# Replacements in a minibinder against NEDD8

The target was the ubiquitin-like protein NEDD8.

Target sequence: MLIKVKTLTGKEIEIDIEPTDKVDRIKERVEEKEGIPPQQQRLIFSGKQMNDDKTAADYKVQGGSVLHLVLALRGGDSILTPCV

Starting binder sequence: SPLEMMMRIIRMQARFMAEIGRMAGGRSEDLRDLPEETVREVEEIARERGSRRLRELAEEVKRILGLN

Computed backbone of the complex, before any changes:
Amino acid sequence: MLIKVKTLTGKEIEIDIEPTDKVDRIKERVEEKEGIPPQQQRLIFSGKQMNDDKTAADYKVQGGSVLHLVLALRGGDSILTPCV
Amino acid sequence: SPLEMMMRIIRMQARFMAEIGRMAGGRSEDLRDLPEETVREVEEIARERGSRRLRELAEEVKRILGLN
Repeated sequence: MLIKVKTLTGKEIEIDIEPTDKVDRIKERVEEKEGIPPQQQRLIFSGKQMNDDKTAADYKVQGGSVLHLVLALRGGDSILTPCV
Repeated sequence: SPLEMMMRIIRMQARFMAEIGRMAGGRSEDLRDLPEETVREVEEIARERGSRRLRELAEEVKRILGLN
């Protein structure tokens, strides 16, 4: 199923996932497109921050769903590195 | 400048988070701590860098996120 991830710049990226995919897999797909390490990613859907160990189905993500990508300012490397 | 770019990104993220909170209707307990954590992270960076501009930015972020 195709979902959208909306970034802080207003960009929407489209990724293809399955309901059984874990959130950490979703973050890997985002890394492939945006170059942001998964440990710097916070994904939000329906007002909830998504846990890496849960699946898309656990949060009831469907085709056409929009996830919001928020960056951890101190997660992993510095938040400033991806902005160069 | 690297500092101005950092401040721009932090500000944009704060506004983005504020919009996410508005769309959720302000009722998600799972997001309650995220605004406070973000402010704390900016304050920590400001201390590490000794930057008055980043300290002022942390206060701006509080206003954007509704944390007084």

Every gain, loss or lack of change described here, like every structure, was computed rather than measured.

## Gln13→Ile/Met23→His

In the binder's first helix, Gln13 lay against NEDD8's Val70 and Leu71 and hydrogen-bonded to the Leu71 backbone, while Met23 grazed the target's His68. With both replaced, predicted affinity fell, and the starting design was kept. The variant could not be placed reliably. Isoleucine's inability to form that hydrogen bond may have contributed.

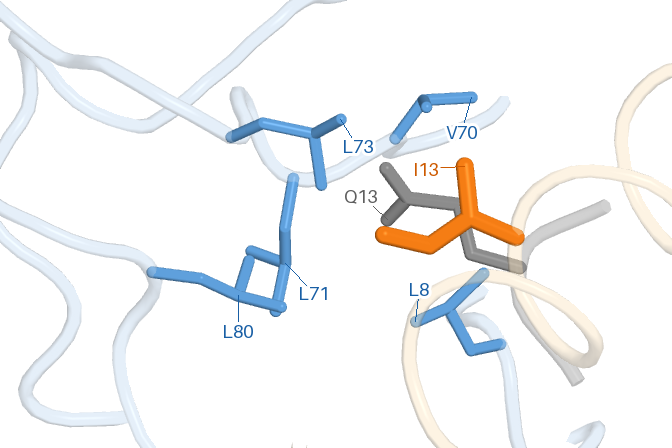
Gln13→Ile near NEDD8's Val70 and Leu71, with the old side chain gray, the new one orange and target residues blue. Each close-up shows one of several predicted models, with close polar atoms joined by dashes; the description keeps to bonds found in a majority of the models.

## Ser28→Arg/Glu41→Ser

The binder's loop residue Ser28 hydrogen-bonded to NEDD8's Gly47 backbone. Glu41, in the second helix, formed a salt bridge with the target's Arg42 and a hydrogen bond to its Leu73 backbone. Replacing both was predicted to be harmless, but the variant was not adopted. Arg28 made no lasting contact, and Ser41 only rested on Leu73. New hydrogen bonds from the binder's backbone at Asp30 and Leu31 to NEDD8's Gln49 may have compensated.

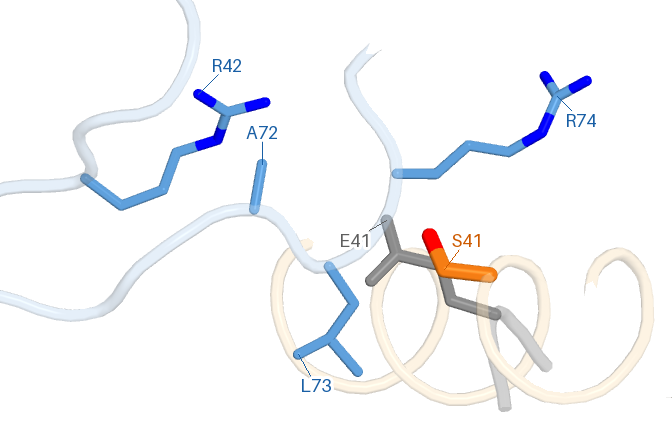
Glu41→Ser beside NEDD8's Arg42 and Leu73.

## Glu44→Pro/Glu48→Asp

Both glutamates, on the binder's second helix, formed salt bridges with NEDD8's Arg74. Predicted affinity fell sharply on replacing them, and no dependable binding arrangement emerged. Proline probably disturbed the helix, though it was not tested alone.

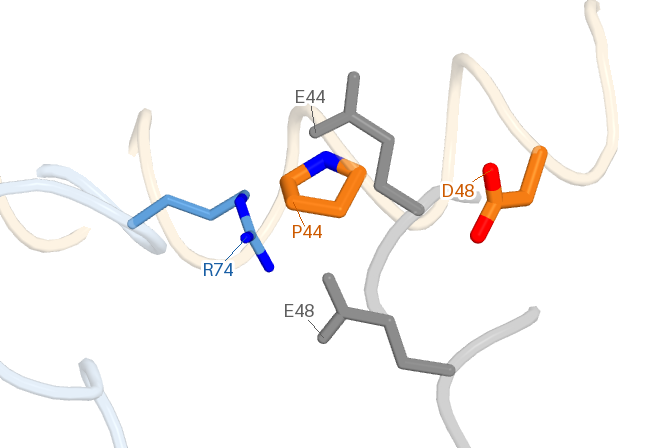
Glu44→Pro/Glu48→Asp laid onto the earlier design's pose, near NEDD8's Arg74.

## Thr38→Phe

Thr38, in the binder's second helix, only brushed NEDD8's Arg42 and Leu73. With phenylalanine there, predicted affinity rose greatly, and this became the best design so far. The ring settled against Leu73, apparently covering hydrophobic surface that threonine could hardly reach. The binder's Leu34 also gained contact with the target's Ile44 and Val70.

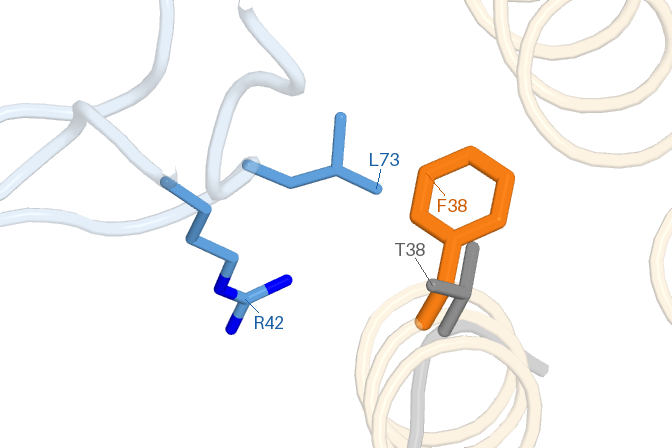
Thr38→Phe beside NEDD8's Arg42 and Leu73.

## Asp30→Glu/Glu41→Phe/Arg49→Met

The binder's Asp30 and Arg49 lightly touched NEDD8's Gln49 and Ile79, respectively, while Glu41 held the target's Arg42 and Leu73. The variant was a far poorer predicted binder than the best design so far, with no trustworthy placement. Phenylalanine cannot make glutamate's polar bonds, one possible cause among the three replacements.

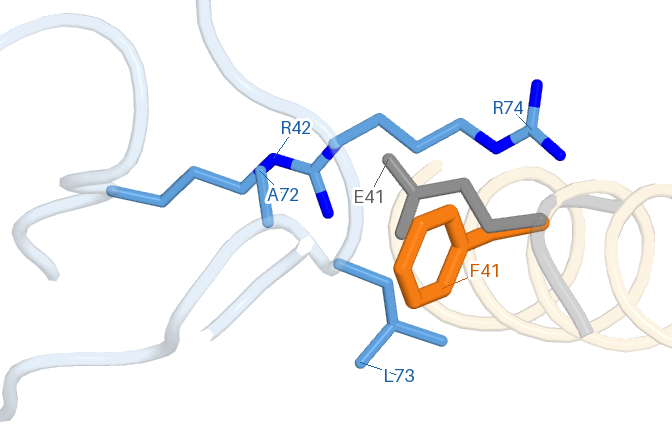
Glu41→Phe laid onto the earlier design's pose, near NEDD8's Arg42 and Leu73.

## Ile9→Leu/Ile20→Leu/Ile45→Thr

The binder's Ile9 touched NEDD8's Pro82, Ile20 touched its Ile44 and His68, and Ile45 its Leu73. Predicted affinity decreased when all three were replaced. On the target, Leu9 now met Leu80, Leu20 kept only His68, and Thr45 hydrogen-bonded to Arg74. Reduced hydrophobic coverage of Ile44 and Leu73 may have been the cost.

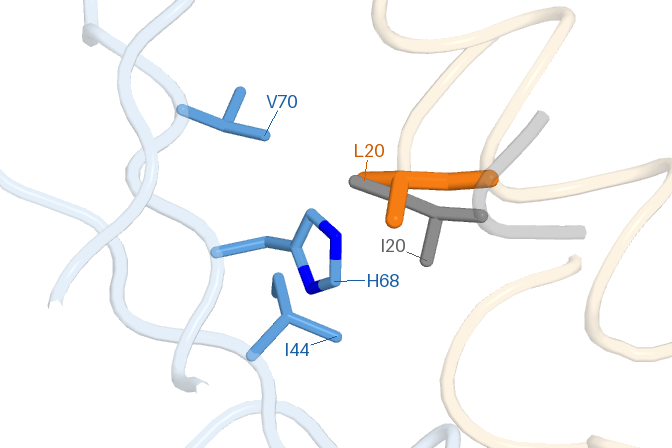
Ile20→Leu among NEDD8's Ile44, His68 and Val70.

## Phe16→Tyr/Glu37→Leu

Phe16, in the binder's first helix, nestled among NEDD8's Lys6, Thr7, Leu8, His68 and Val70, while Glu37 paired with the target's Arg42. The replacements were predicted to be helpful together, and both were carried forward. Tyr16 kept the ring contacts and added hydrogen bonds to His68 and the Lys6 backbone, while Leu37 lay against Arg42. Either the well-placed hydroxyl or the new packing could explain the gain.

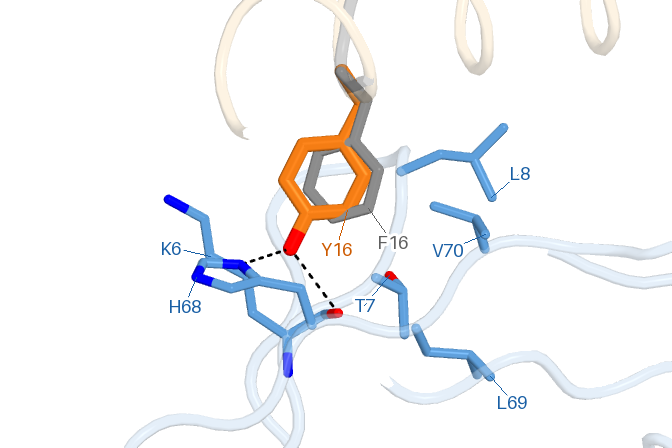
Phe16→Tyr among NEDD8's Lys6, Leu8, His68 and Val70.

## Ser1→Pro/Leu37→Glu

The binder's Ser1 had no stable partner, and Leu37 leaned on NEDD8's Arg42. With proline and glutamate in their places, predicted affinity fell. Pro1 stayed free and Glu37 regained its salt bridge, suggesting that a charge pair need not outperform packing against arginine.

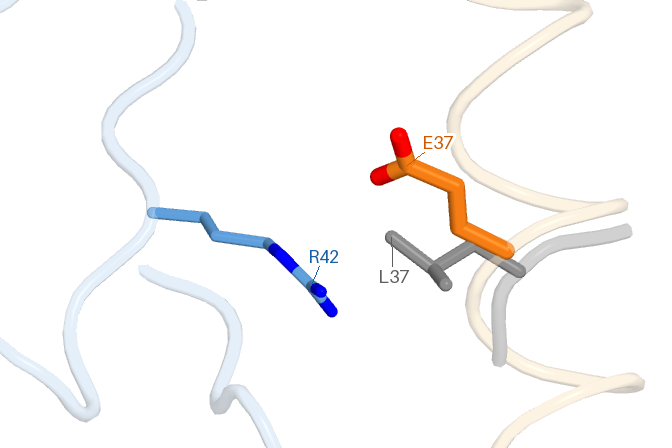
Leu37→Glu beside NEDD8's Arg42.

## Met5→Arg

Met5, early in the binder's first helix, had no persistent target contact. Arginine left predicted affinity about the same and was not kept. It only skimmed the target's Pro82, Cys83 and Val84, probably too lightly to matter.

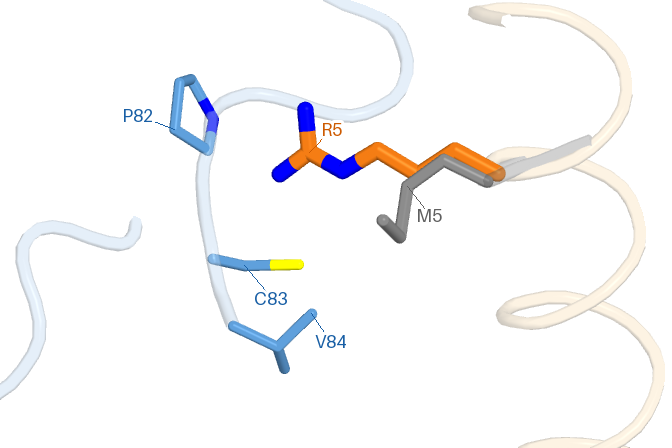
Met5→Arg near the target's Pro82, Cys83 and Val84.

## Pro2→Ser/Pro35→Gln/Ile45→Leu

Neither binder proline made a lasting target contact, whereas Ile45 touched the target's Leu73 and Ile79. Predicted affinity increased, making this variant the best design so far. Ser2 grazed the target's Pro82, Gln35 stayed free, and Leu45 kept only Ile79. Several contacts elsewhere were lost, so the interface did not explain the gain.

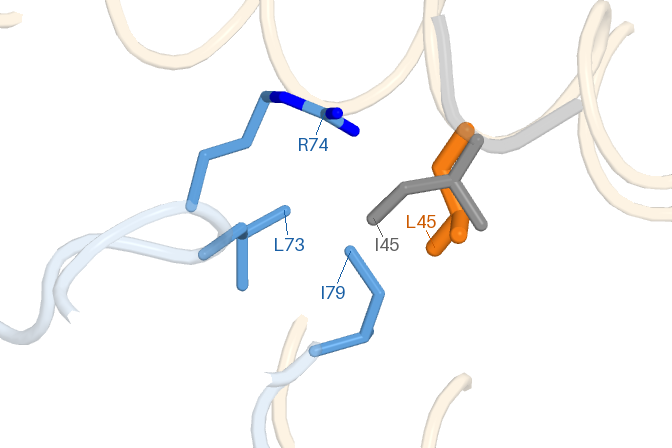
Ile45→Leu near the target's Leu73, Arg74 and Ile79.

## Leu37→Ile/Glu41→Asp

The binder's Leu37 and Glu41 both engaged NEDD8's Arg42, and Glu41 also bonded to the target's Leu73 backbone. The replacements gave a poorer predicted binder. Ile37 lost its contact, and Asp41 touched the target's Leu73 and Arg74 without either polar bond. Side-chain shape and reach seemed to matter even with charge preserved.

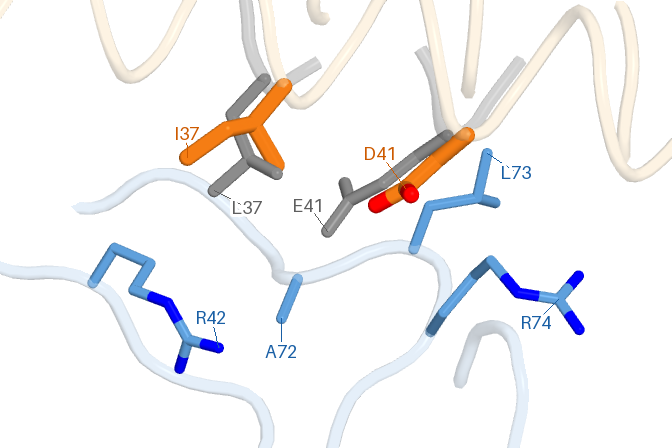
Leu37→Ile/Glu41→Asp near NEDD8's Arg42, Leu73 and Arg74.

## Ala24→Met/Glu41→Thr

The binder's Ala24 just reached NEDD8's Gly47, while Glu41 linked the target's Arg42 and Leu73. Predicted affinity decreased steeply. Met24 covered the target's Ser46 and Gly47, but Thr41 made neither of glutamate's polar bonds. The binder's Ile20 and Leu37 also lost hold of NEDD8's Ile44 and Arg42, respectively. These losses probably outweighed the added packing.

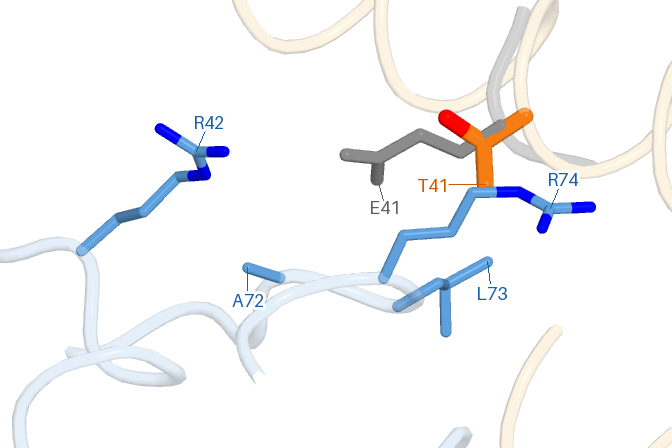
Glu41→Thr near NEDD8's Arg42, Leu73 and Arg74.

## Ile9→Asn/Gln13→Glu/Glu48→Tyr

The binder's Ile9 now touched the target only faintly, Gln13 bonded to NEDD8's Leu71 backbone, and Glu48 paired with its Arg74. This combination was predicted to be harmful. Asn9 remained peripheral, Glu13 kept glutamine's contacts, and Tyr48 found no steady partner. Placing a charge beside the target's hydrophobic Val70 and Leu71 may have been unfavorable.

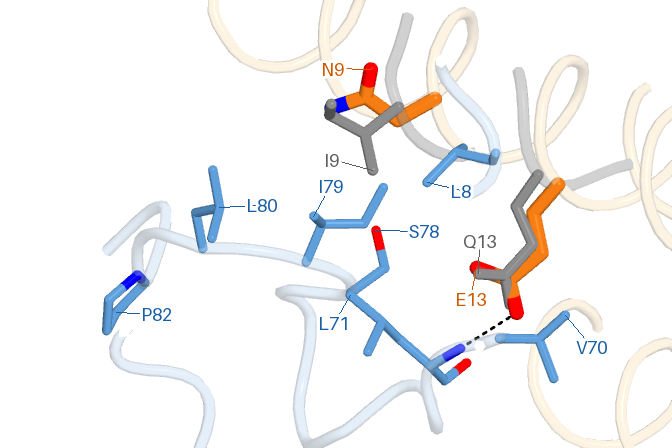
Ile9→Asn/Gln13→Glu near the target's Leu8, Val70, Leu71 and Ile79.

## Ser2→Gly/Leu34→Tyr

The binder's Ser2 brushed the target's Pro82, and Leu34 sat among NEDD8's Arg42, Ile44 and Gln49. Predicted affinity fell by a large margin. Tyr34 kept the same neighbors, Gly2 had none, and a salt bridge from the binder's Glu19 to NEDD8's Lys6 disappeared. Tyrosine may have crowded the site, or glycine may have loosened the first helix.

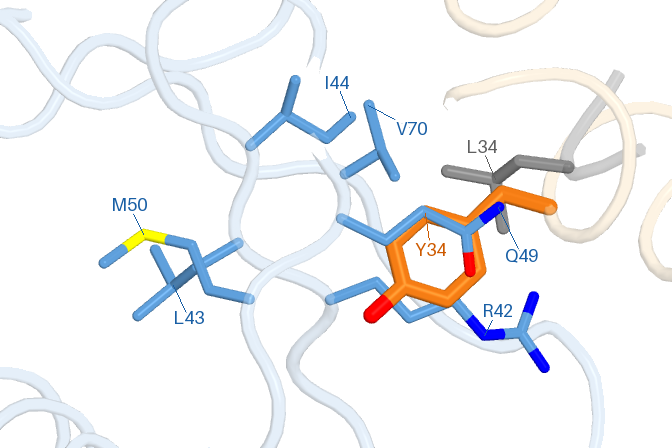
Leu34→Tyr among NEDD8's Arg42, Ile44 and Gln49.

## Ile20→Leu/Leu45→Ile

The binder's Ile20 contacted the target's Ile44 and His68, and Leu45 its Ile79. Swapping these isomers made little difference to predicted affinity, and the best design so far stood. Leu20 kept only His68, while Ile45 met the target's Leu73 and Arg74. Either both replacements were tolerated or their effects cancelled.

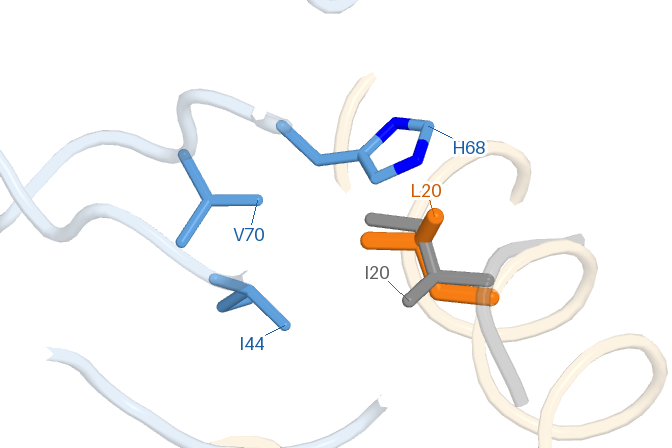
Ile20→Leu beside NEDD8's Ile44, His68 and Val70.

## Gln13→Asn/Leu37→Glu

The binder's Gln13 rested on NEDD8's Val70 and Leu71, and Leu37 on its Arg42. The pair of replacements was predicted to be harmless but was not carried forward. Asn13 preserved the hydrogen bond to the Leu71 backbone. Glu37 scarcely reached Arg42, and the binder's Glu41 lost its salt bridge. New packing of the binder's Met17 and Leu31 against the target's Val70 and Ile44 perhaps compensated.

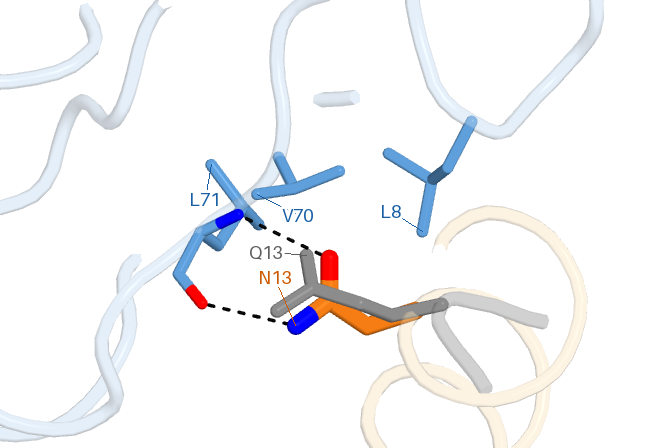
Gln13→Asn near NEDD8's Leu8, Val70 and Leu71.

## Glu41→Gln

The binder's Glu41 paired with NEDD8's Arg42 and hydrogen-bonded to its Leu73 backbone. Glutamine, similar in size but uncharged, gave a much poorer predicted binder. The hydrogen bond survived, but the salt bridge vanished, as did packing between the binder's Leu37 and Arg42. This lone replacement suggested that the charge mattered greatly, although earlier variants with new contacts elsewhere had tolerated losing the bridge.

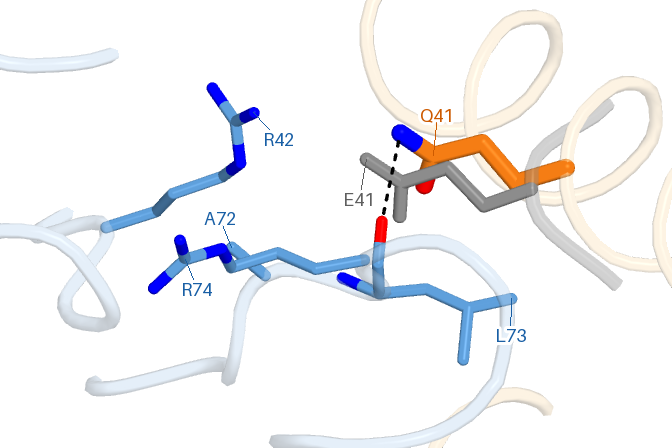
Glu41→Gln beside NEDD8's Arg42 and Leu73.

## Glu48→Trp

The binder's Glu48 formed a salt bridge with NEDD8's Arg74. Predicted affinity held roughly steady with tryptophan, which was not retained. Its ring lay against the target's Gly75 and Gly76, possibly making up for the lost charge pair.

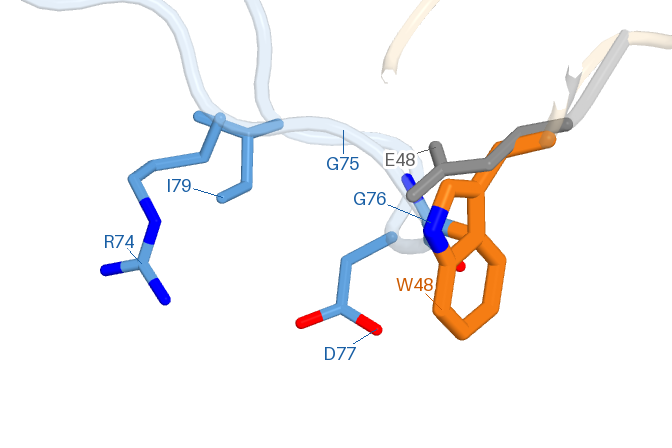
Glu48→Trp near NEDD8's Arg74, Gly75 and Gly76.

## Met23→Glu/Asp30→Phe

The binder's Met23 leaned on NEDD8's His68, and Asp30 skirted the target's Gly47, Lys48 and Gln49. Predicted affinity decreased with the two replacements. Glu23 hydrogen-bonded to His68 and Phe30 rested on Lys48, while the binder's Leu34 lost contact with Gln49. The new interactions apparently did not repay the lost packing.

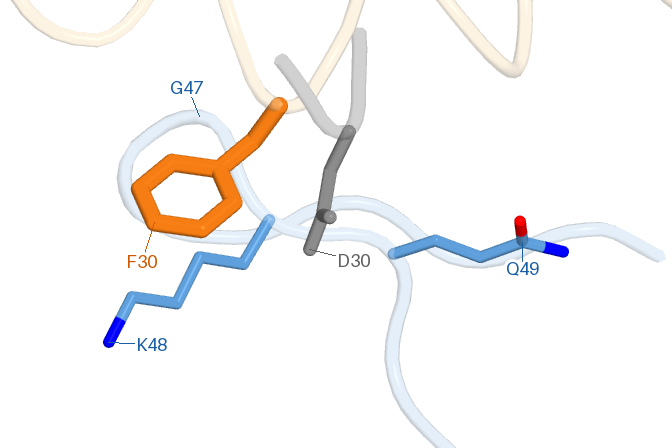
Asp30→Phe near NEDD8's Gly47, Lys48 and Gln49.

## What NEDD8 wants from a binder

The best design overall carried Pro2→Ser/Phe16→Tyr/Pro35→Gln/Glu37→Leu/Thr38→Phe/Ile45→Leu and was a far better predicted binder than the starting design.

Final sequence: SSLEMMMRIIRMQARYMAEIGRMAGGRSEDLRDLQELFVREVEELARERGSRRLRELAEEVKRILGLN

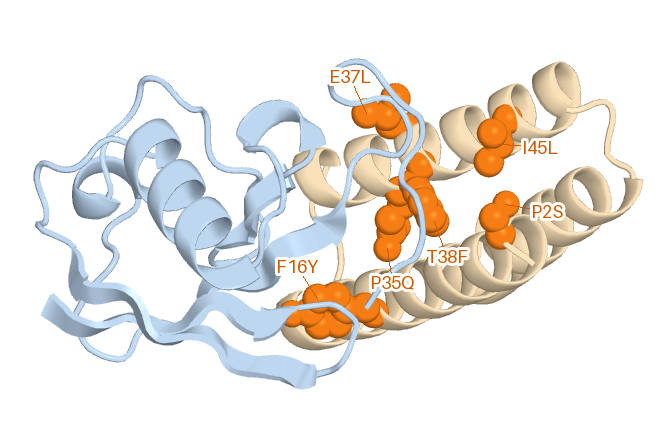
The final complex, with the target pale blue, the binder pale orange and the replaced side chains as orange spheres.

On the binder's second helix, the predictions favored phenylalanine at position 38 against NEDD8's Leu73, the only gain traced to a single replacement. They also favored glutamate at 41, reaching both the target's Arg42 and its Leu73 backbone, with leucines at 34 and 37 packed around Arg42.

On the first helix, they favored tyrosine at 16, bonding to NEDD8's His68 and Lys6 backbone, a neutral amide at 13 for its Leu71 backbone, and an aliphatic side chain at 20 near its Ile44 and His68. These preferences, like those for the leucines, rested on combined replacements and were less certain. Binder positions 5 and 48 each tolerated a very different side chain.

The predictions argued most directly against glutamine at binder position 41. More tentatively, they disfavored proline at 44 within the helix, aromatic bulk at 34 or 41, and isoleucine or glutamate at 13.